Researcher: This site puts exposed aromatic and aliphatic side chains among charged ones, so a binder has to cover greasy surface while giving the nearby charges partners or access to water. The target is a peptidase C51 domain-containing protein from Lachnospiraceae, possibly just one domain of it.

Target sequence: MLRYYVFGRIPTGTGSQAIVQVALTQEGNGGDTYWSWYGFAQREEWCACFVSWCADQCGYIEAGVIPKFSLCSAGMEWFESQGQFMDGSYVPATGDLVFFDWENDGSIDHVGIVESVVDGNIYTVEGNSGDKVARRSYPIGYGQIVGYGVPAY

The starting design, a 71-residue minibinder: QSHFDLDDMQLFLERLLRAAERQRKRSRRRGASREQQARDRAQVRRLRALLAAFQRLAIRARRQERARRRQ

How do they meet?

Modeller: The binder's first helix lies across the target's Tyr38, Phe40 and Leu71, and its second along the target's Ala74, Glu77 and Trp78. All structures and changes in binding discussed here are computed, and no measurement confirms them.

Researcher: The first mutant combines M9E, E14D, R48L and A52V. What do the original residues touch, and what happens?

Modeller: Binder Met9 has no lasting partner. Glu14 hydrogen-bonds to target Tyr38 and Ser70, while Arg48 rests on target Glu77 and Ala52 grazes it. The mutant is expected to be a much stronger binder and becomes the best design so far. Its Asp14 still bonds to both partners, Leu48 covers target Ser73, Ala74 and Glu77, and Val52 settles against Glu77. Better nonpolar coverage may explain the gain, though no substitution is isolated.

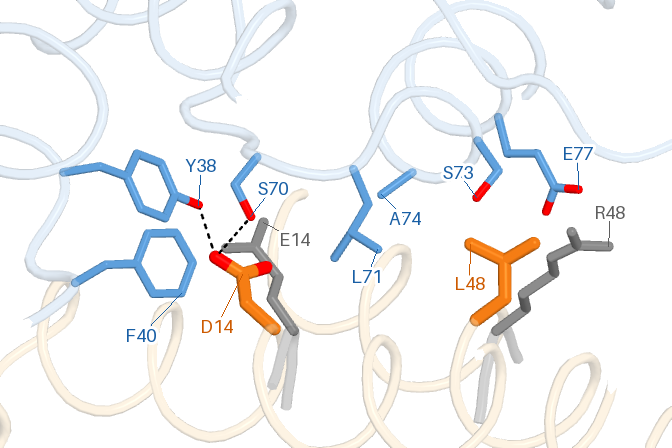
E14D and R48L near target Tyr38, Ser70, Ala74 and Glu77, with old side chains gray, new ones orange and target residues blue. These views use one predicted model apiece and draw its polar contacts as dashes; the discussion ignores those that don't recur across predictions.

Researcher: What about R18I with R56I? Binder Arg18 lies on target Phe40 and Leu71, pairs with Glu44 and hydrogen-bonds to Glu45 and Ser70. Arg56 only brushes target Trp78, Ser81 and Gln82.

Modeller: The pair is predicted to be advantageous, and both are carried forward. Binder Ile18 gives up the polar bonds but stays on Phe40 and Leu71, and Ile56 remains marginal. That hydrophobic patch may prefer a compact nonpolar partner to a partly buried charge.

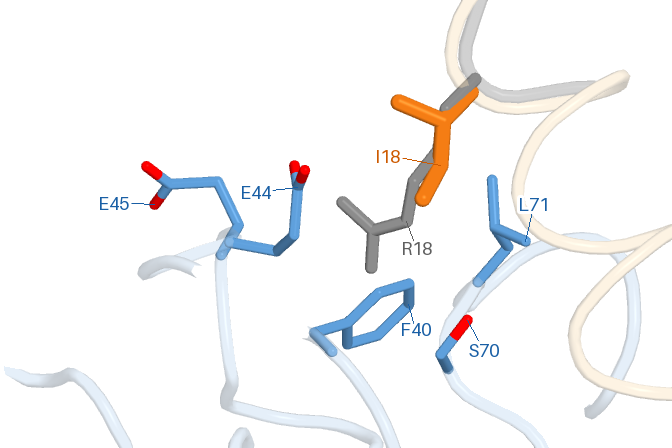
R18I beside target Phe40, Glu44 and Leu71.

Researcher: Next come D7E, R15M, L51S and V52A. Binder Asp7 pairs with target Lys68, Arg15 skims target Gly39 and Phe40, and Leu51 and Val52 sit on target Ala74 and Glu77, respectively.

Modeller: Together they are predicted to be very damaging, and no reliable bound structure emerges. Shrinking two neighbouring nonpolar side chains plausibly undermines the second helix's fit, but the other substitutions may contribute.

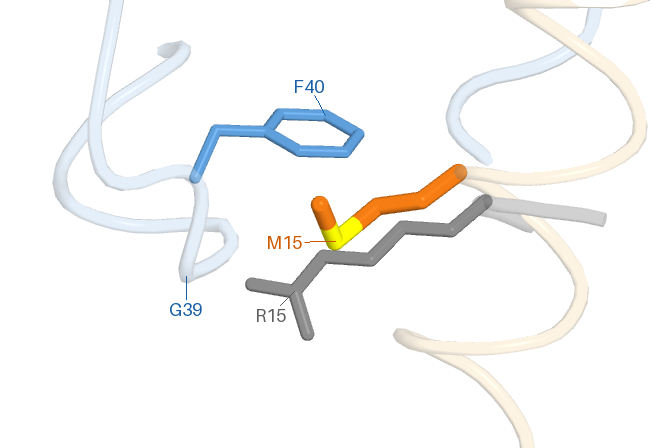
R15M beside target Gly39 and Phe40.

Researcher: And R24D, L51V, Q55I and R63A? Binder Arg24 forms a salt bridge with target Asp105. Leu51 and Gln55 touch target Ala74, and Gln55 and Arg63 hydrogen-bond to the target backbone at Lys68 and Gly64, respectively.

Modeller: This is expected to be a far weaker binder, with no dependable placement. Three of the new side chains cannot make the old polar bonds, and binder Asp24 could repel Asp105, but the causes are entangled.

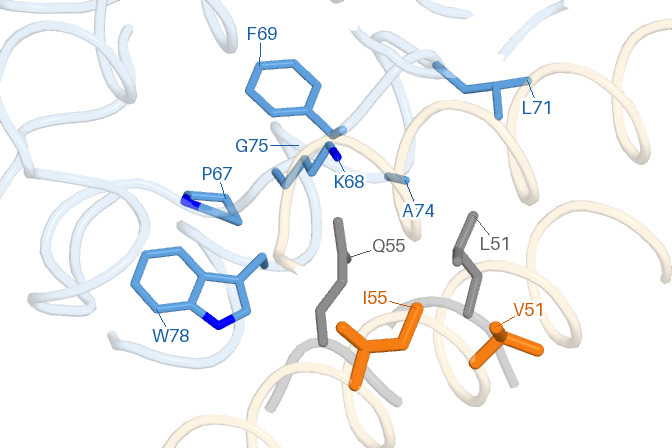
Q55I and L51V overlaid on the earlier pose, near target Lys68, Leu71 and Ala74.

Researcher: Suppose only L51V and Q55I are made, at those two positions touching target Ala74.

Modeller: They are predicted to be very harmful too, leaving the complex uncertain. The loss therefore does not require changes at binder positions 24 and 63. Valine may fall short of the surface that leucine reaches.

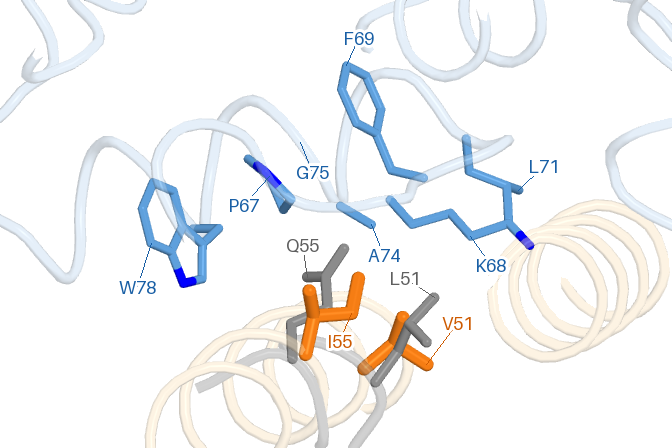
Q55I and L51V on the earlier pose, with target Ala74 and Trp78.

Researcher: How does L50I fare with Q55I? Binder Leu50 has no regular contact, while Gln55 has its backbone bond to target Lys68.

Modeller: Much weaker binding is expected, without a trustworthy structure. Binder Leu51 is intact here, so suspicion falls on Q55I, though it is not tested alone.

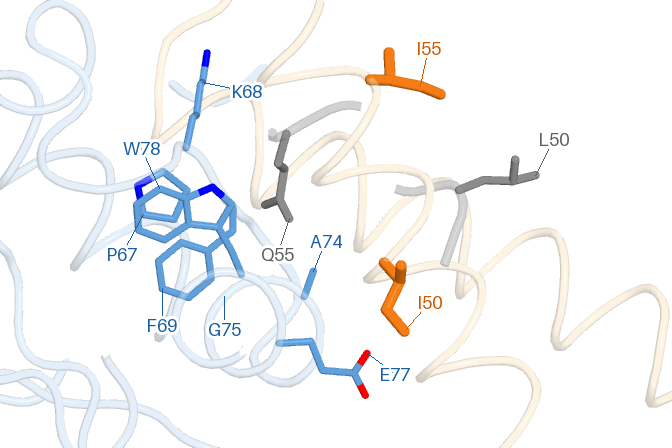
Q55I and L50I superimposed on the earlier pose, near target Lys68, Glu77 and Trp78.

Researcher: What if Q55I comes with F4E, at a binder position with no persistent target contact?

Modeller: That combination is predicted to be severely damaging, and its placement is unresolved. Losing the glutamine's hydrogen bond may matter in this setting.

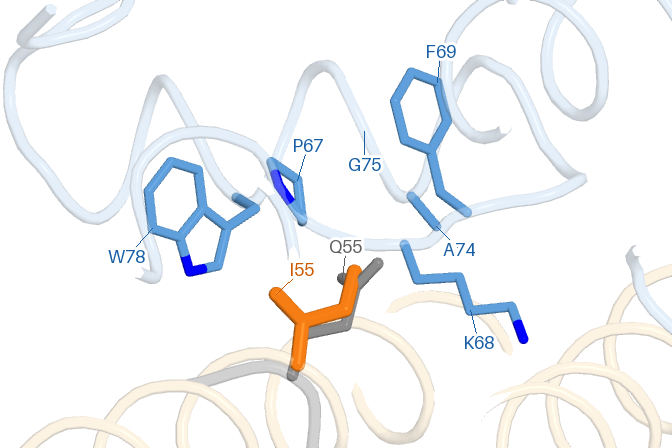
Q55I laid onto the earlier pose, beside target Pro67, Lys68 and Trp78.

Researcher: And H3S added to L50I and Q55I? Binder His3 also lacks a stable partner.

Modeller: Again the mutant is expected to be a much weaker binder than the best design so far. No clear complex forms, so the serine offers no evident rescue.

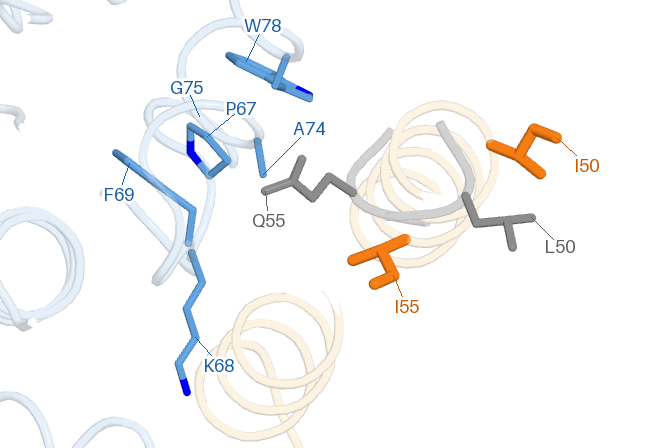
Q55I and L50I placed on the earlier pose, near target Lys68, Phe69 and Trp78.

Researcher: Consider D14M and R28N. Binder Asp14 hydrogen-bonds to target Tyr38 and Ser70, and Arg28 pairs with target Asp105.

Modeller: These are predicted to be harmful. Binder Met14 lies against target Tyr38, Phe69 and Ser70 without those bonds, and Asn28 finds no partner. The binder's Asp7 and Gln10 also release target Lys68. The added packing apparently cannot repay the lost polar interactions.

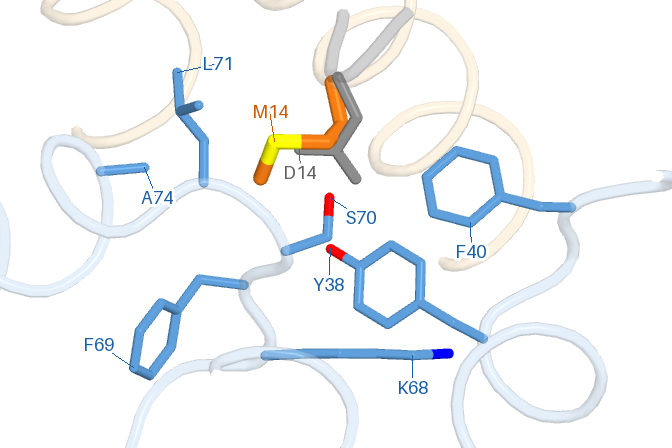
D14M among target Tyr38, Phe69 and Ser70.

Researcher: What of L48M and I59Y? Binder Leu48 covers target Ser73, Ala74 and Glu77, while Ile59 nestles against target Gly64, Pro67 and Trp78.

Modeller: A far weaker binder is expected. Its Met48 keeps the same partners, but Tyr59 retains only Gly64, and Arg63 loses its bond to the target backbone. The likelier problem is a ring too bulky for the isoleucine's niche.

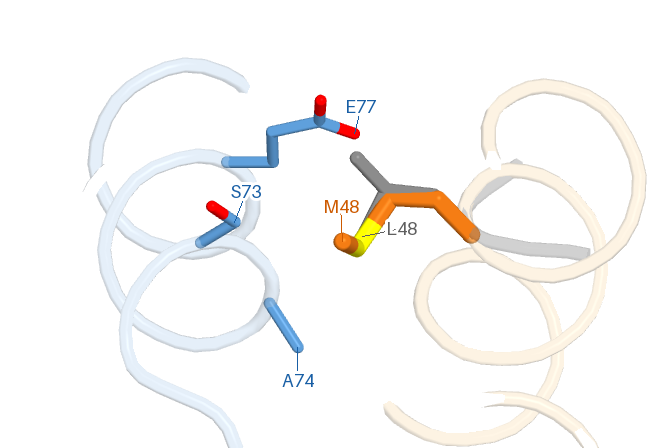
L48M against target Ser73, Ala74 and Glu77.

Researcher: Then V52H and I56Y? Binder Val52 rests on target Glu77, and Ile56 lies at the fringe of target Trp78, Ser81 and Gln82.

Modeller: They are predicted to be highly damaging. Binder His52 gains backbone hydrogen bonds to target Ala74 and Trp78, but Tyr56 has no lasting contact and Leu51 leaves Ala74. The larger side chains may lever the helix out of position.

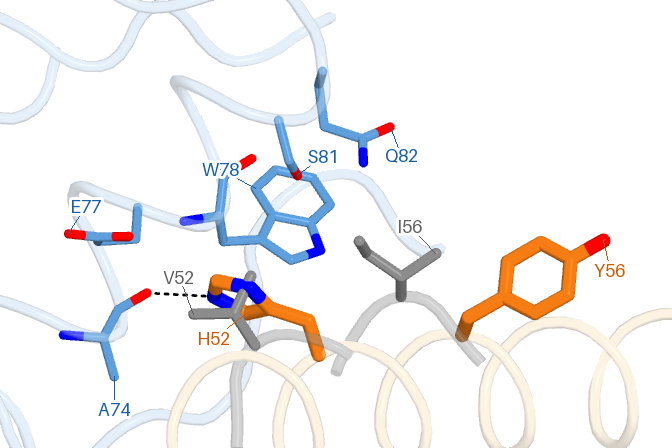
V52H and I56Y near target Ala74, Glu77 and Trp78.

Researcher: Take Q55I with I56P, replacing the glutamine bonded to target Lys68 and that same fringe isoleucine.

Modeller: This mutant is expected to be a weaker binder. Its Ile55 reaches target Pro67 and Trp78, while Pro56 just grazes Trp78 and binder Ile59 loses Pro67. Proline lacks a backbone amide hydrogen and may distort the helix.

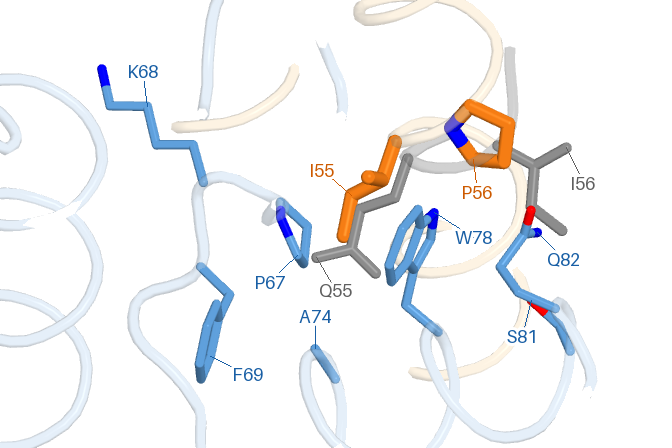
Q55I and I56P beside target Pro67, Lys68 and Trp78.

Researcher: How about the same glutamine substitution, Q55I, with R70A? Binder Arg70 holds nothing consistently on the target.

Modeller: The pair is predicted to be very harmful, with no credible bound arrangement. Beyond the glutamine's lost bond, the contacts offer no explanation.

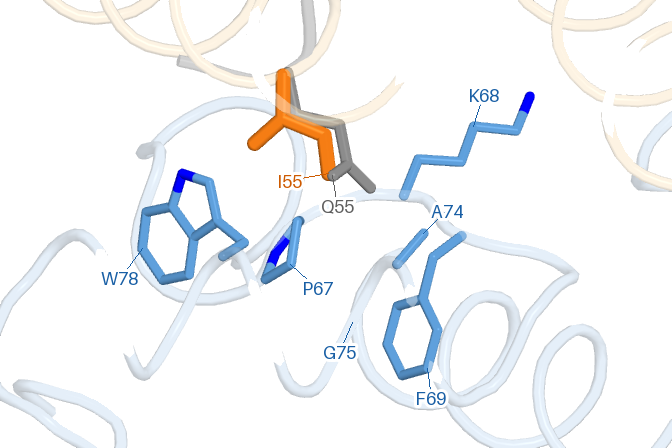
Q55I mapped onto the earlier pose, near target Lys68, Ala74 and Trp78.

Researcher: What do I56L and R62V do? Binder Ile56 is peripheral, and Arg62 leans on target Ile61 and Glu62.

Modeller: They are expected to give a much weaker binder. Its Leu56 stays peripheral, and Val62 touches target Ala63 instead. Removing a positive charge near Glu62, or valine's poor helix propensity, could matter, but the modest contact changes hardly explain so large a loss.

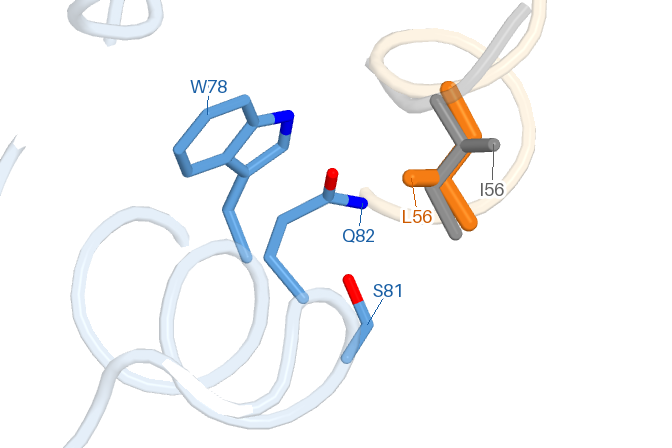
I56L near target Trp78, Ser81 and Gln82.

Researcher: Now Q23R, Q55I and R63A. Binder Gln23 has no settled partner, while Gln55 and Arg63 bond to the target backbone at Lys68 and Gly64.

Modeller: This set is predicted to be helpful and becomes the best design so far. Binder Ile55 rests against target Trp78, while the binder's Arg23 and Ala63 make no lasting contact. Its Val52 gains target Ala74, and Arg66 engages target Glu62. Perhaps releasing both backbone bonds lets the helix resettle in a way that suits isoleucine. However, Q23R may contribute, and Q55I with R63A fares badly alongside R24D and L51V, so the benefit depends on context.

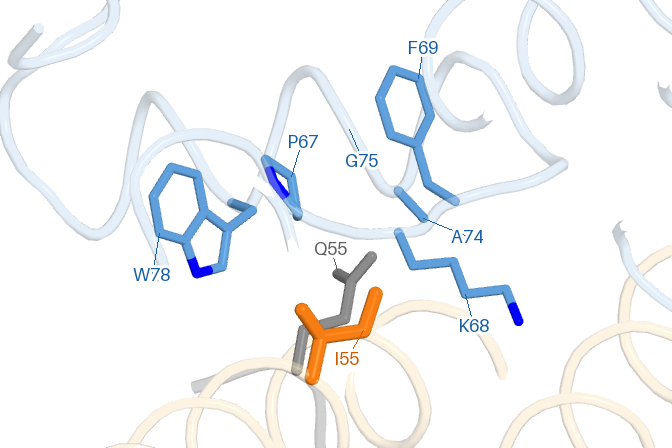
Q55I beside target Lys68, Ala74 and Trp78.

Researcher: On that design, what follows from H3S, D8A and R29K? None of the old residues consistently touches the target.

Modeller: They are predicted to be tolerated, with binding about unchanged, and are not carried forward. The replacements likewise lack partners, which probably explains it, although binder Arg69 loses its salt bridge to target Glu62.

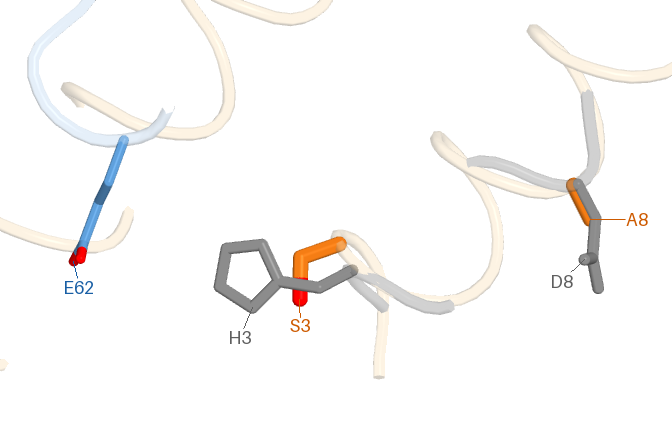
H3S and D8A, shown with target Glu62.

Researcher: And I18W with R24K? Binder Ile18 covers target Phe40 and Leu71, and Arg24 pairs with target Asp105.

Modeller: A much weaker binder is expected, and it cannot be placed reliably. Lysine preserves the charge, so tryptophan's bulk seems the likelier cause, though the two are not separated.

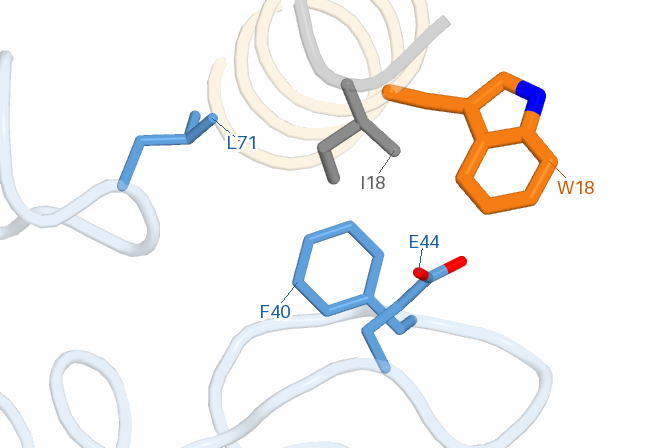
I18W overlaid on the earlier pose, near target Phe40, Glu44 and Leu71.

Researcher: What about Q1F, I18L, R22K and R24D? Binder Gln1 has no fixed partner, Ile18 sits on that hydrophobic patch, and Arg22 and Arg24 pair with target Glu44 and Asp105, respectively.

Modeller: The combination is predicted to be strongly damaging, with no well-defined complex. Charge reversal opposite Asp105 is a plausible cause, though the subtler changes in shape may also count.

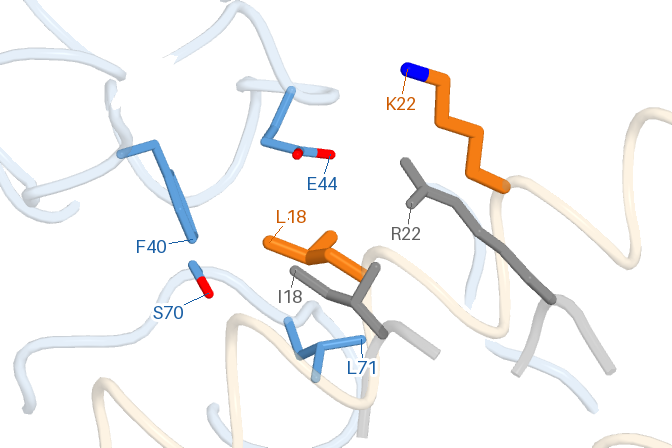
I18L and R22K near target Phe40, Glu44 and Leu71.

Researcher: How do R24D, A42R and A61L fare? Of the old binder residues, only Arg24 has a regular partner, target Asp105.

Modeller: They are predicted to be very harmful, again without a dependable structure. Every mutant containing R24D fares badly, consistent with repulsion from Asp105, but each carries other substitutions too.

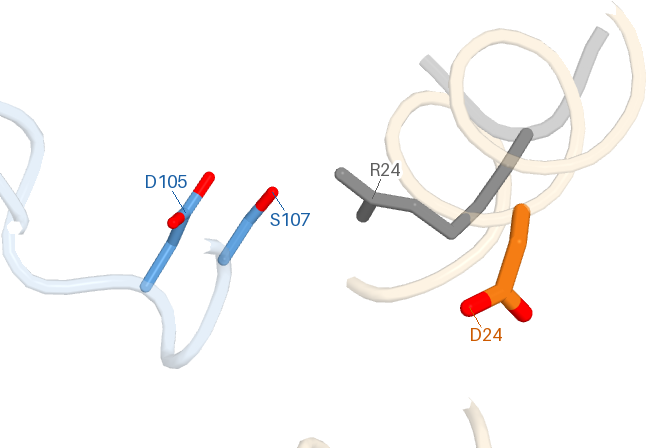
R24D beside target Asp105 and Ser107.

Researcher: Which design is best overall?

Modeller: The one carrying M9E, E14D, R18I, Q23R, R48L, A52V, Q55I, R56I and R63A. It has a confidently modelled interface and is expected to be a far stronger binder than the start.

Its sequence: QSHFDLDDEQLFLDRLLIAAERRRKRSRRRGASREQQARDRAQVRRLLALLVAFIILAIRARAQERARRRQ

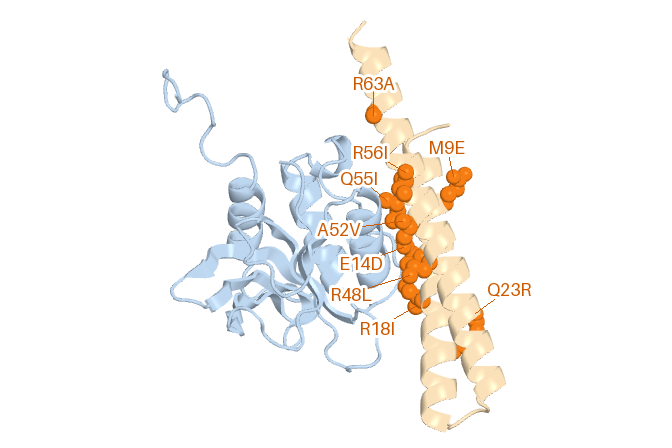
The whole final complex, with the target pale blue, the binder pale orange and side chains that differ from the start as orange spheres.

Researcher: What does this target want from a binder?

Modeller: The predictions favor compact nonpolar side chains in the middle of the interface. On the first helix, binder Leu11, Leu17 and Ile18 cover the target's Tyr38, Phe40 and Leu71. On the second, binder Leu48, Leu51 and Val52 gather around target Ala74 and Glu77, while Ile59 meets target Pro67 and Trp78. Binder Ile55 also meets Trp78, but is favored only in the mutant that includes Q23R and R63A.

They also favor matched polar partners: a carboxylate at binder position 14 for target Tyr38 and Ser70, and binder Asp7 and Gln10 for target Lys68. Positive binder residues face the target's acids, with Arg22 at Glu44, Arg24 and Arg28 at Asp105, Lys25 at Glu103, and Arg66 and Arg69 at Glu62.

Since substitutions come in groups, the cautions are inferences. The predictions disfavor mutants with an acid at binder position 24, methionine at 14, smaller side chains at 51, proline at 56, valine at 62, or bulky rings at 18, 52, 56 and 59.